A minibinder against the FAD assembly factor SdhE: mutations at the helical interface

The target is the FAD assembly factor SdhE from Acetobacteraceae, possibly a single domain of it: MPQNEDKSEHSSTELSPRRRRLLFRATHRGTKETDLMVGGFVGRHIASFSEAELDELEAVLEMLDVDLADWLSGRRPVPPDVMTPMLERMARECSMPGAGVPEAARRT
The starting binder is a minibinder of 86 residues: SHLEFLESLENPYLILSNKNSFLGGRREGLSPLEIFRDIKEFADRYVRDFIEGGIGDEEEVRDLLRDKKRVEEKLAEVEIEDRLAQ

Backbone model:
């Protein structure tokens, strides 16, 4: 008999509970800018992160939205003593065209 | 203070998200009424999506519902205070 996990409410996603929780946190930040940038990055990668990468992500998600918004948009450099591999990856991808917000939708 | 109220809540990430708005200055210059309306709006969305998405267990849901009620009660208190100051 096939074990079908695709039908139930709480288990209808294919993400583990930890990954669903981290994605939820990434998309419920409290500002639209960080929801788009952080939530977009996490949404693209959450299924493929290793457990070590999930630990790194948790640390990034505890940072202040004003800092993340400035760092990920490039308005302000990330201090060397704050930078982590996950934050660096996130900042790099957020600097690419179409990272969460289409380039054509951004004002000057 | 608004931060003392947030620290009284149960869910650490609901607390963190709301504190980020204060520490980042995004609620700077807002009246108490505007601040608590914003907190309620965020909490309503957070709790709804948390429950509908099956994010946490029964204990976490209970804690979030208690937090939502506390936010509602605080906003009602602030609304009365604002009306009396008019």
């Amino acid at each position: 008999m096939p074990q079908n996990e695709d039908k139930s409410e709480h288990s209808s996603t294919e993400l583990s509970p930890r990954r669903r929780r981290l994605l939820f946190r990434a998309t419920h930040r409290g500002t639209k800018e960080t929801d788009l940038m952080v939530g977009g990055f996490v949404g693209r990668h959450i299924a493929s992160f290793s457990e070590a990468e999930l630990d790194e992500l948790e640390a990034v998600l505890e940072m202040l939205d004003v800092d993340l918004a400035d760092w990920l948009s490039g308005r302000r450099p990330v201090p060397p003593d704050v930078m982590t591999p996950m934050l660096e990856r996130m900042a790099r991808e957020c600097s690419m065209p179409g990272a969460g917000v289409p380039e054509a939708a951004r004002r000057t | 203070s608004h931060l003392e109220f947030l620290e009284s809540l149960e869910n650490p990430y609901l607390i963190l998200s709301n504190k980020n708005s204060f520490l980042g200055g995004r609620r700077e210059g807002l009246s108490p009424l505007e601040i608590f309306r914003d907190i309620k709006e965020f909490a309503d969305r957070y709790v709804r999506d948390f429950i509908e998405g099956g994010i946490g267990d029964e204990e976490e849901v209970r804690d979030l519902l208690r937090d939502k009620k506390r936010v509602e009660e605080k906003l009602a208190e602030v609304e009365i205070e604002d009306r009396l100051a008019q």

All structures and binding outcomes described here are computed estimates, not measurements, and would need experimental confirmation. The site on the target has two main parts. One is a helix carrying R20, R21, F24 and R25, followed by a loop of H28, R29, G30 and T31. The other is the stretch around L61, E62, L64 and D65. The surface is therefore rich in positive charge on one side, mixed acidic and greasy on the other, with F24 as an exposed aromatic ring. In the starting model, helix 2 of the binder spans both parts: Y13 lies against R25, L16 against E62, N20 against L64 and D65, and S17 hydrogen-bonds to the backbone of H28. Helix 3 brings F42 to G30, and Y46, D49 and F50 to F24. Beyond it, I55 rests on R20, R21 and F24, and E60 forms a salt bridge with R21. This starting binder is the first parent sequence.

The first round combines S17D on helix 2 with Y46R on helix 3. After S17D and Y46R, the predicted affinity for the target is far lower, and the parent sequence is kept. In the parent, S17 hydrogen-bonds to the backbone of H28 and Y46 lies against F24 and H28. The double mutant has no reliably modelled binding pose, so its new contacts cannot be read. A likely factor is that R46 places positive charge near the target's own arginines, though the two mutations are not separated.

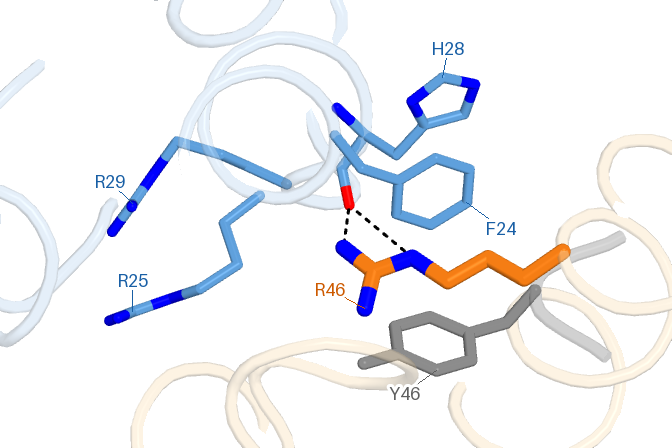
Close-up of Y46R, with the old side chain in gray, the new one in orange and target residues F24, R25, H28 and R29 in blue. Dashes in these pictures mark polar contacts in a single prediction; the description keeps to bonds found in a majority of the models.

The next round changes two neighbours on helix 3, D49N and F50M. The D49N, F50M variant is predicted to be a much weaker binder than the parent sequence, which stays in place. D49 originally contacts F24 and hydrogen-bonds to H28, while F50 covers F24. In the variant the binder settles in a different pose, with N49 against the target's G43 and M50 against T27. Losing the negative charge beside H28 and the aromatic ring beside F24 may both matter; the pair does not show which weighs more.

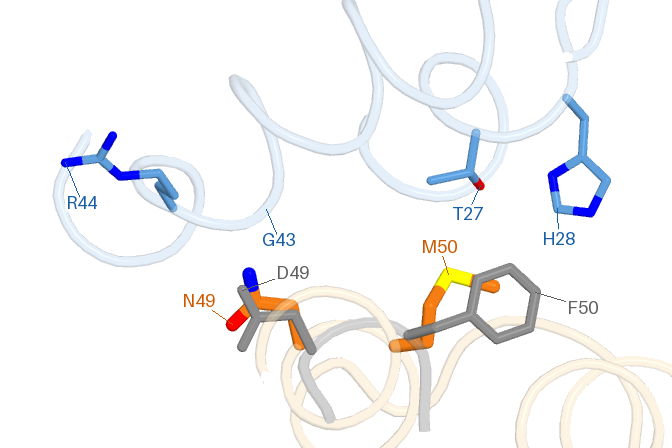
Close-up of D49N and F50M, with the old binder laid onto the new pose and target residues T27, H28, G43 and R44 drawn.

Helix 2 is then altered at two positions, N20K and G24F. Carrying N20K and G24F, the binder is expected to attach less firmly, and the parent sequence is retained. N20 touches L64 and D65; K20 keeps D65 but exchanges L64 for V66. G24 only grazes V66, and the much larger F24 of the binder finds no steady partner on the target. The hydrogen bond from S17 to the H28 backbone and the contact of the binder's L23 with L64 also disappear. The bulky phenylalanine probably fits poorly here, although lysine may share the blame.

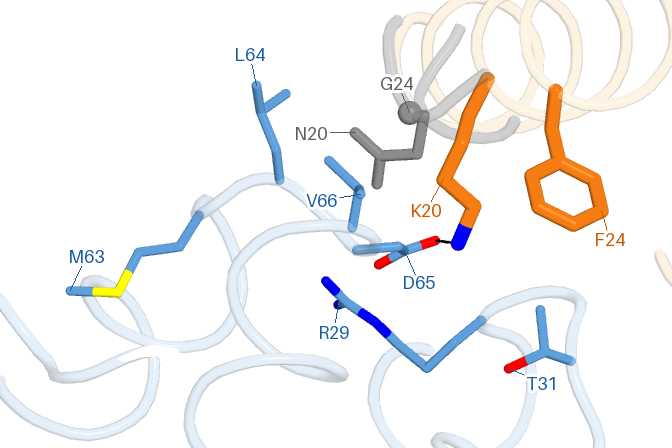
Close-up of N20K and G24F, with target residues R29, T31, M63, L64, D65 and V66 drawn.

A further round pairs F42S on helix 3 with E60W on helix 4. With F42S and E60W, the binder likely ranks far below the parent sequence, which is carried forward unchanged. F42 lies against G30 and E60 pairs with R21. No dependable pose is modelled for the variant. Serine offers far less hydrophobic surface than phenylalanine, and tryptophan cannot replace the charge of glutamate opposite an arginine, so either change could plausibly contribute.

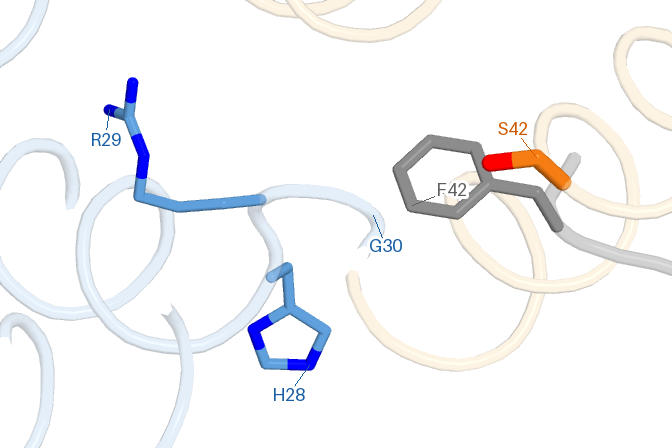
Close-up of F42S, with target residues H28, R29 and G30 drawn.

Two adjacent helix 2 positions change next, L16F and S17R. My reading of L16F and S17R is that they probably make no real difference to affinity, and the parent sequence stays. F16 remains against E62, as L16 does. R17 replaces the serine's hydrogen bond to the H28 backbone with hydrogen bonds to the backbone of R29 and G30. Against this, the binder's L23 loses L64 and I55 loses R20. The new hydrogen bonds may roughly offset these losses.

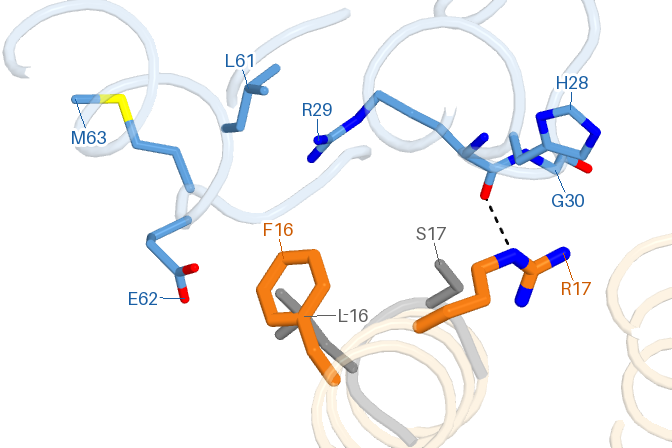
Close-up of L16F and S17R, with target residues H28, R29, G30, L61, E62 and M63 drawn.

The following round joins Y46V on helix 3 to E60M on helix 4. The complex between the target and the Y46V, E60M variant is predicted to bind less tightly than the parent sequence, which is retained. V46 still reaches F24 but no longer H28, and M60 touches R21 without the salt bridge that E60 makes. Y13 gains a contact with F24, while I55 loses R20. The smaller side chain and the lost charge pairing are both plausible causes.

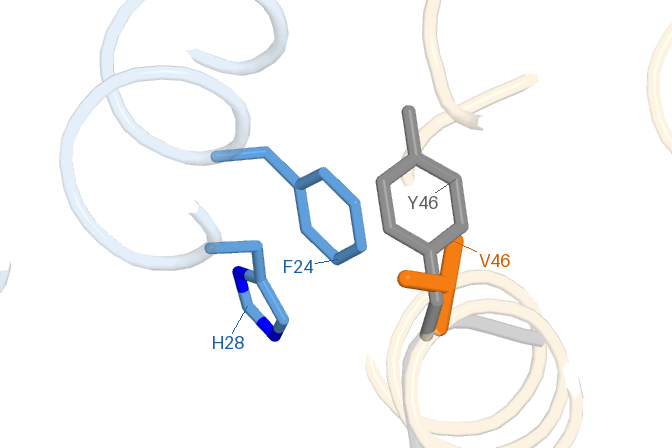
Close-up of Y46V, with target residues F24 and H28 drawn.

Attention moves to the end of helix 3 and the loop after it, with G53P and I55E. After G53P and I55E, the predicted affinity for the target is far lower, so the parent sequence remains. G53 only brushes R20, whereas I55 lies against R20, R21 and F24. The variant yields no trustworthy pose. Glutamate could in principle pair with the arginines, so its charge alone does not explain the result; the rigidity of proline may disturb the end of the helix.

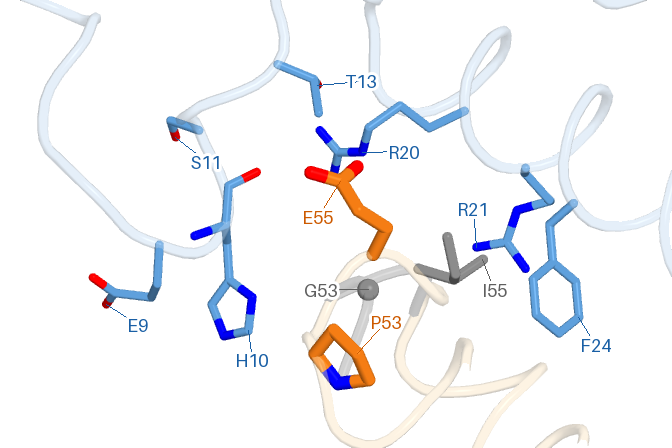
Close-up of G53P and I55E, with the variant laid onto the earlier design's pose and target residues E9, H10, S11, T13, R20, R21 and F24 drawn.

N20 is revisited as N20R, together with G56E in the loop. The N20R, G56E variant is predicted to be a far weaker binder than the parent sequence, which is kept. N20 sits against L64 and D65, and G56 lies close to R21 with little contact. Again the modelled pose is unreliable. Opposite charges at both sites might suggest a gain, so simple charge matching does not account for this outcome, and the contacts offer no clear alternative.

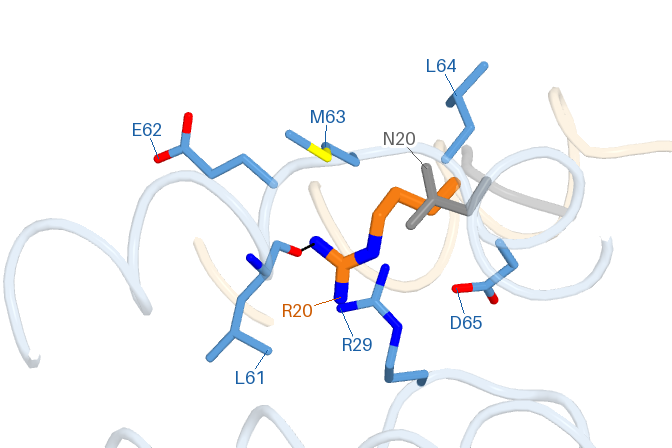
Close-up of N20R, with target residues R29, L61, E62, M63, L64 and D65 drawn.

The next pair is F42M on helix 3 and G56P in the loop. Carrying F42M and G56P, the binder is expected to attach far less firmly, and the parent sequence is unchanged. M42 hardly meets G30, where F42 makes a real contact, and P56 moves onto the target's P17. Y46 gains a hydrogen bond to the H28 backbone, but the binder's L23 loses L64. The flexible methionine probably fills the space by G30 less well than the aromatic ring, though proline may also contribute.

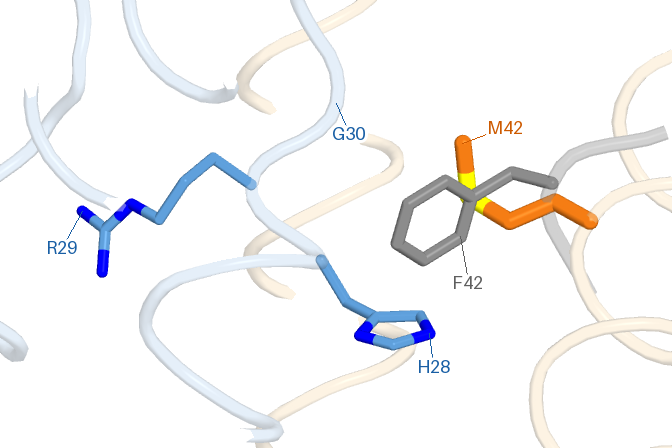
Close-up of F42M, with target residues H28, R29 and G30 drawn.

A smaller change on helix 2, G24A, is combined with V61T on helix 4. With G24A and V61T, the binder likely ranks above the parent sequence, and this double mutant becomes the new parent. Neither site makes much direct contact: A24 only grazes T31, and position 61 has no steady partner before or after. The differences lie nearby. The binder's L23 moves from L64 to V66, and R27 forms a salt bridge with D70, although it also sits near the like charge of R75. I55 loses R20. Alanine generally favours helix more than glycine does, which may help hold helix 2 in place.

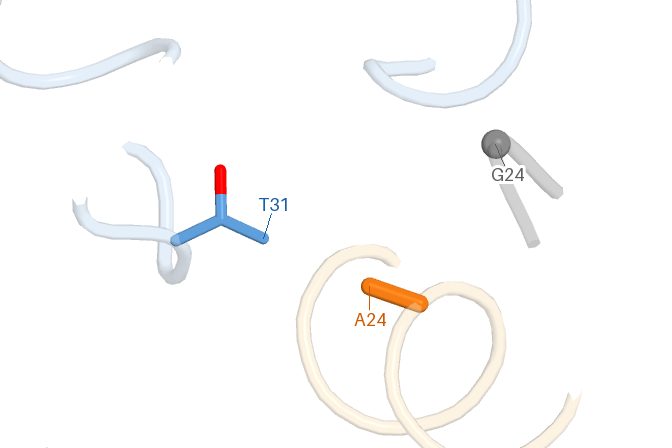
Close-up of G24A, with the old binder laid onto the new pose and target residue T31 drawn.

In this new background, N20K is tried again, now with G56D. My reading of N20K and G56D is a probable large loss in affinity, and the parent with A24 and T61 stays. Here N20 hydrogen-bonds to D65 and to the backbone of both R29 and D65. The variant has no reliable pose in which to trace replacements. Lysine may not reproduce that set of polar contacts, but the share due to G56D is unknown.

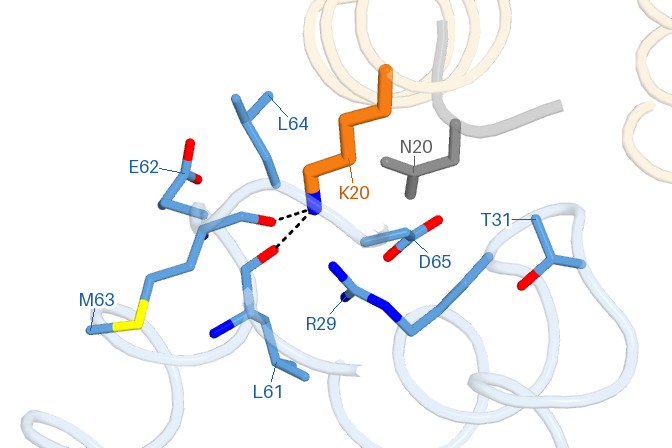
Close-up of N20K, with target residues R29, T31, L61, E62, M63, L64 and D65 drawn.

Helix 2 is next changed at both ends of its contact surface, Y13M and L23P. The complex between the target and the Y13M, L23P variant is predicted to bind far less tightly than the parent sequence, which is retained. M13 loses the contact with R25, and P23 barely meets G30 where L23 covers V66. The pose shifts; L16 leaves E62, and the hydrogen bonds of S17 to the H28 backbone and N20 to the R29 backbone are lost. F42 gains R29. Proline tends to break helices, which fits such widespread disruption.

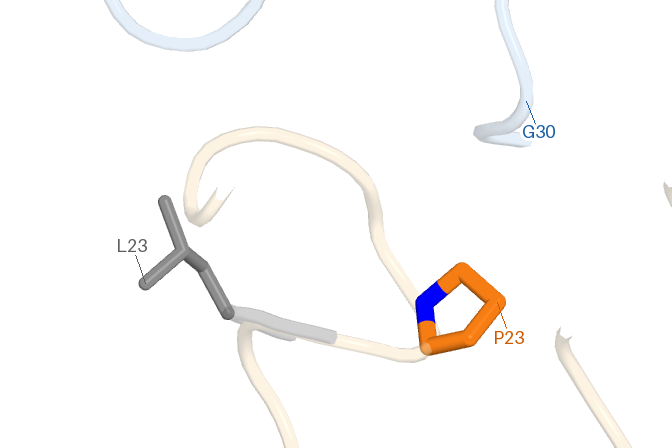
Close-up of L23P, with the old binder laid onto the new pose and target residue G30 drawn.

Two helix 2 side chains are then trimmed, Y13A and L16T. After Y13A and L16T, the predicted affinity for the target is lower, and the parent sequence is kept. A13 still touches R25. L16, by contrast, lies against E62 and L64, while T16 makes only faint contact with the surrounding residues. The loss of hydrophobic surface at position 16 is the more visible change, though the two mutations are not tested apart.

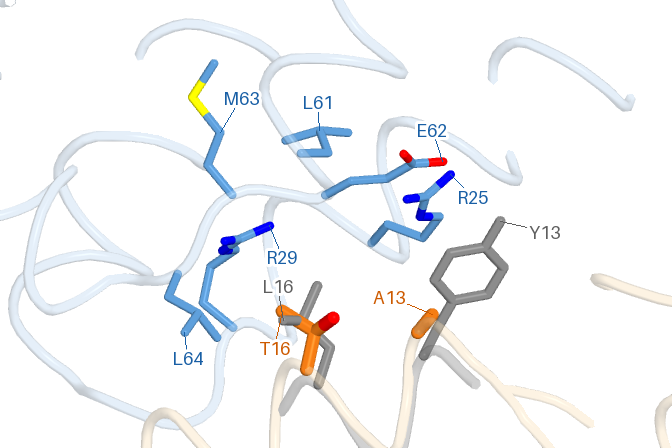
Close-up of Y13A and L16T, with target residues R25, R29, L61, E62, M63 and L64 drawn.

K19V on helix 2 and G53W at the end of helix 3 follow. The K19V, G53W variant is predicted to be no different from the parent sequence in binding, so the parent stays. V19 nearly loses the contact that K19 makes with L64. W53 keeps the backbone hydrogen bond to R20 and adds contacts with the target's L23, F24 and H28. I55 regains R20, but the backbone hydrogen bond from G54 to R20 goes. The added aromatic surface may be cancelled by the losses.

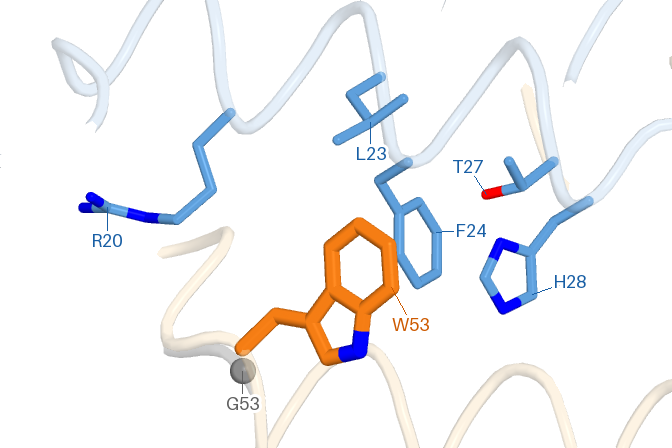
Close-up of G53W, with target residues R20, L23, F24, T27 and H28 drawn.

F50 is changed again, this time as F50I, alongside E60P on helix 4. Carrying F50I and E60P, the binder is expected to attach far less firmly, and the parent sequence holds. F50 lies against F24, and E60 pairs with R21. No pose of the variant can be trusted. Isoleucine is hydrophobic but not aromatic, and proline cannot form the salt bridge; the individual contributions remain unresolved.

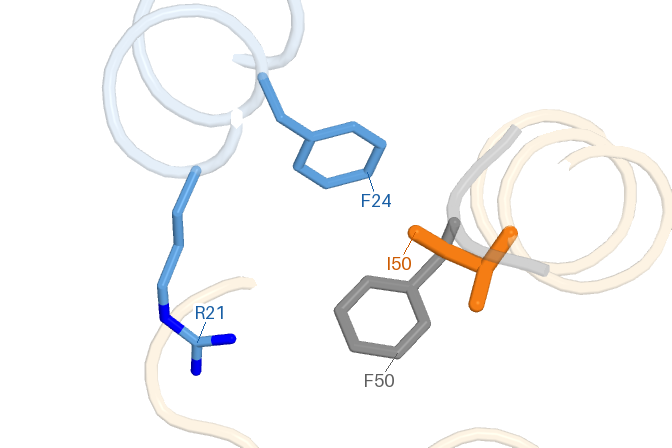
Close-up of F50I, with the variant laid onto the earlier design's pose and target residues R21 and F24 drawn.

The next round returns to helix 2 with Y13N and S21V. With Y13N and S21V, the binder likely ranks above the parent sequence, and the variant replaces it as parent. N13 keeps the contact with R25 and adds a hydrogen bond to it. S21 hydrogen-bonds to the backbone of G30, whereas V21 gives that up and lies against G30 instead. D49 regains its contact with F24, while I55 loses a backbone hydrogen bond to R21. A polar partner for R25 is one plausible source of the gain, but S21V may contribute too.

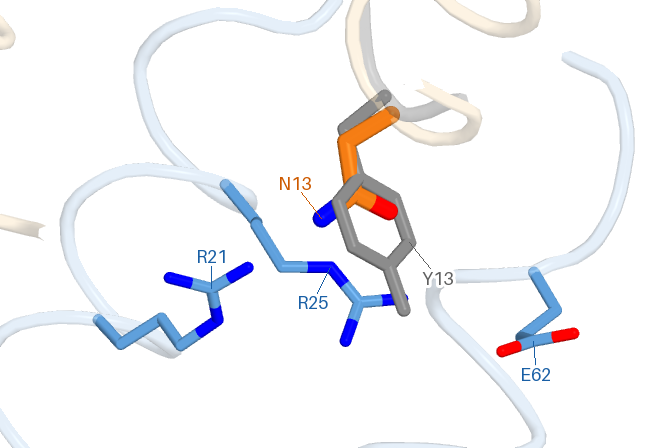
Close-up of Y13N, with target residues R21, R25 and E62 drawn.

Both of these positions are then changed once more, N13E and V21I. My reading of N13E and V21I is probably no real difference in affinity, and the parent with N13 and V21 is kept. E13 forms salt bridges with R21 and R25, and I21 still covers G30. The binder's L23, however, loses V66. The extra charge pairing may be offset by this loss or by the cost of stripping water from charged groups.

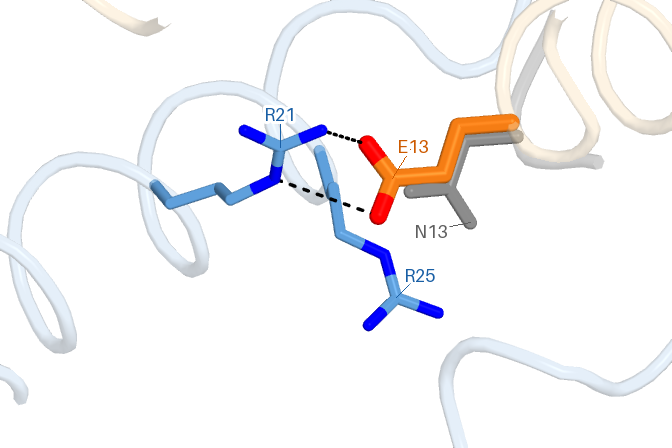
Close-up of N13E, with target residues R21 and R25 drawn.

The best design overall is therefore the one carrying Y13N, S21V, G24A and V61T, which is predicted to bind far better than the starting binder: SHLEFLESLENPNLILSNKNVFLAGRREGLSPLEIFRDIKEFADRYVRDFIEGGIGDEEETRDLLRDKKRVEEKLAEVEIEDRLAQ

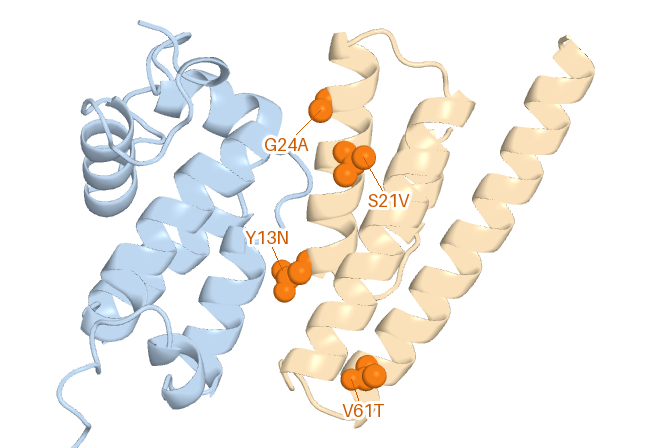
The whole final complex, with the target in pale blue, the binder in pale orange and the side chains that differ from the start as orange spheres.

Taken together, the predictions favor a binder that matches each part of this surface with a different kind of side chain. On helix 3, aromatic residues at 42 and 46 cover the G30 loop and the F24 and H28 patch, with F50 also on F24. Every replacement tried at these three positions accompanies a predicted loss, as does removing the acid at 49 beside H28. At position 60, an acid facing R21 is favored; tryptophan, methionine and proline all coincide with losses. All of these changes came in pairs, so the weight of each position remains uncertain.

On helix 2, position 13 favors a polar or acidic partner for R25, with asparagine and glutamate predicted to be about equal. Position 16 favors a hydrophobic side chain, leucine or phenylalanine, over threonine. Position 17 appears to tolerate serine or arginine, both of which can hydrogen-bond to the loop backbone. Position 20 favors asparagine: lysine and arginine accompany losses despite the nearby D65. Position 21 accepts valine or isoleucine against G30, and position 24 seems to want something small, since alanine accompanies a gain and phenylalanine a loss.

What the predictions advise against is proline at 23, 53, 56 or 60, added positive charge at 46, and substitution of G56, where glutamate, proline and aspartate all accompany large losses. Position 53 tolerates tryptophan, so bulk alone is not excluded there. The broader lesson is that charge matching helps only where the rest of the interface stays in place.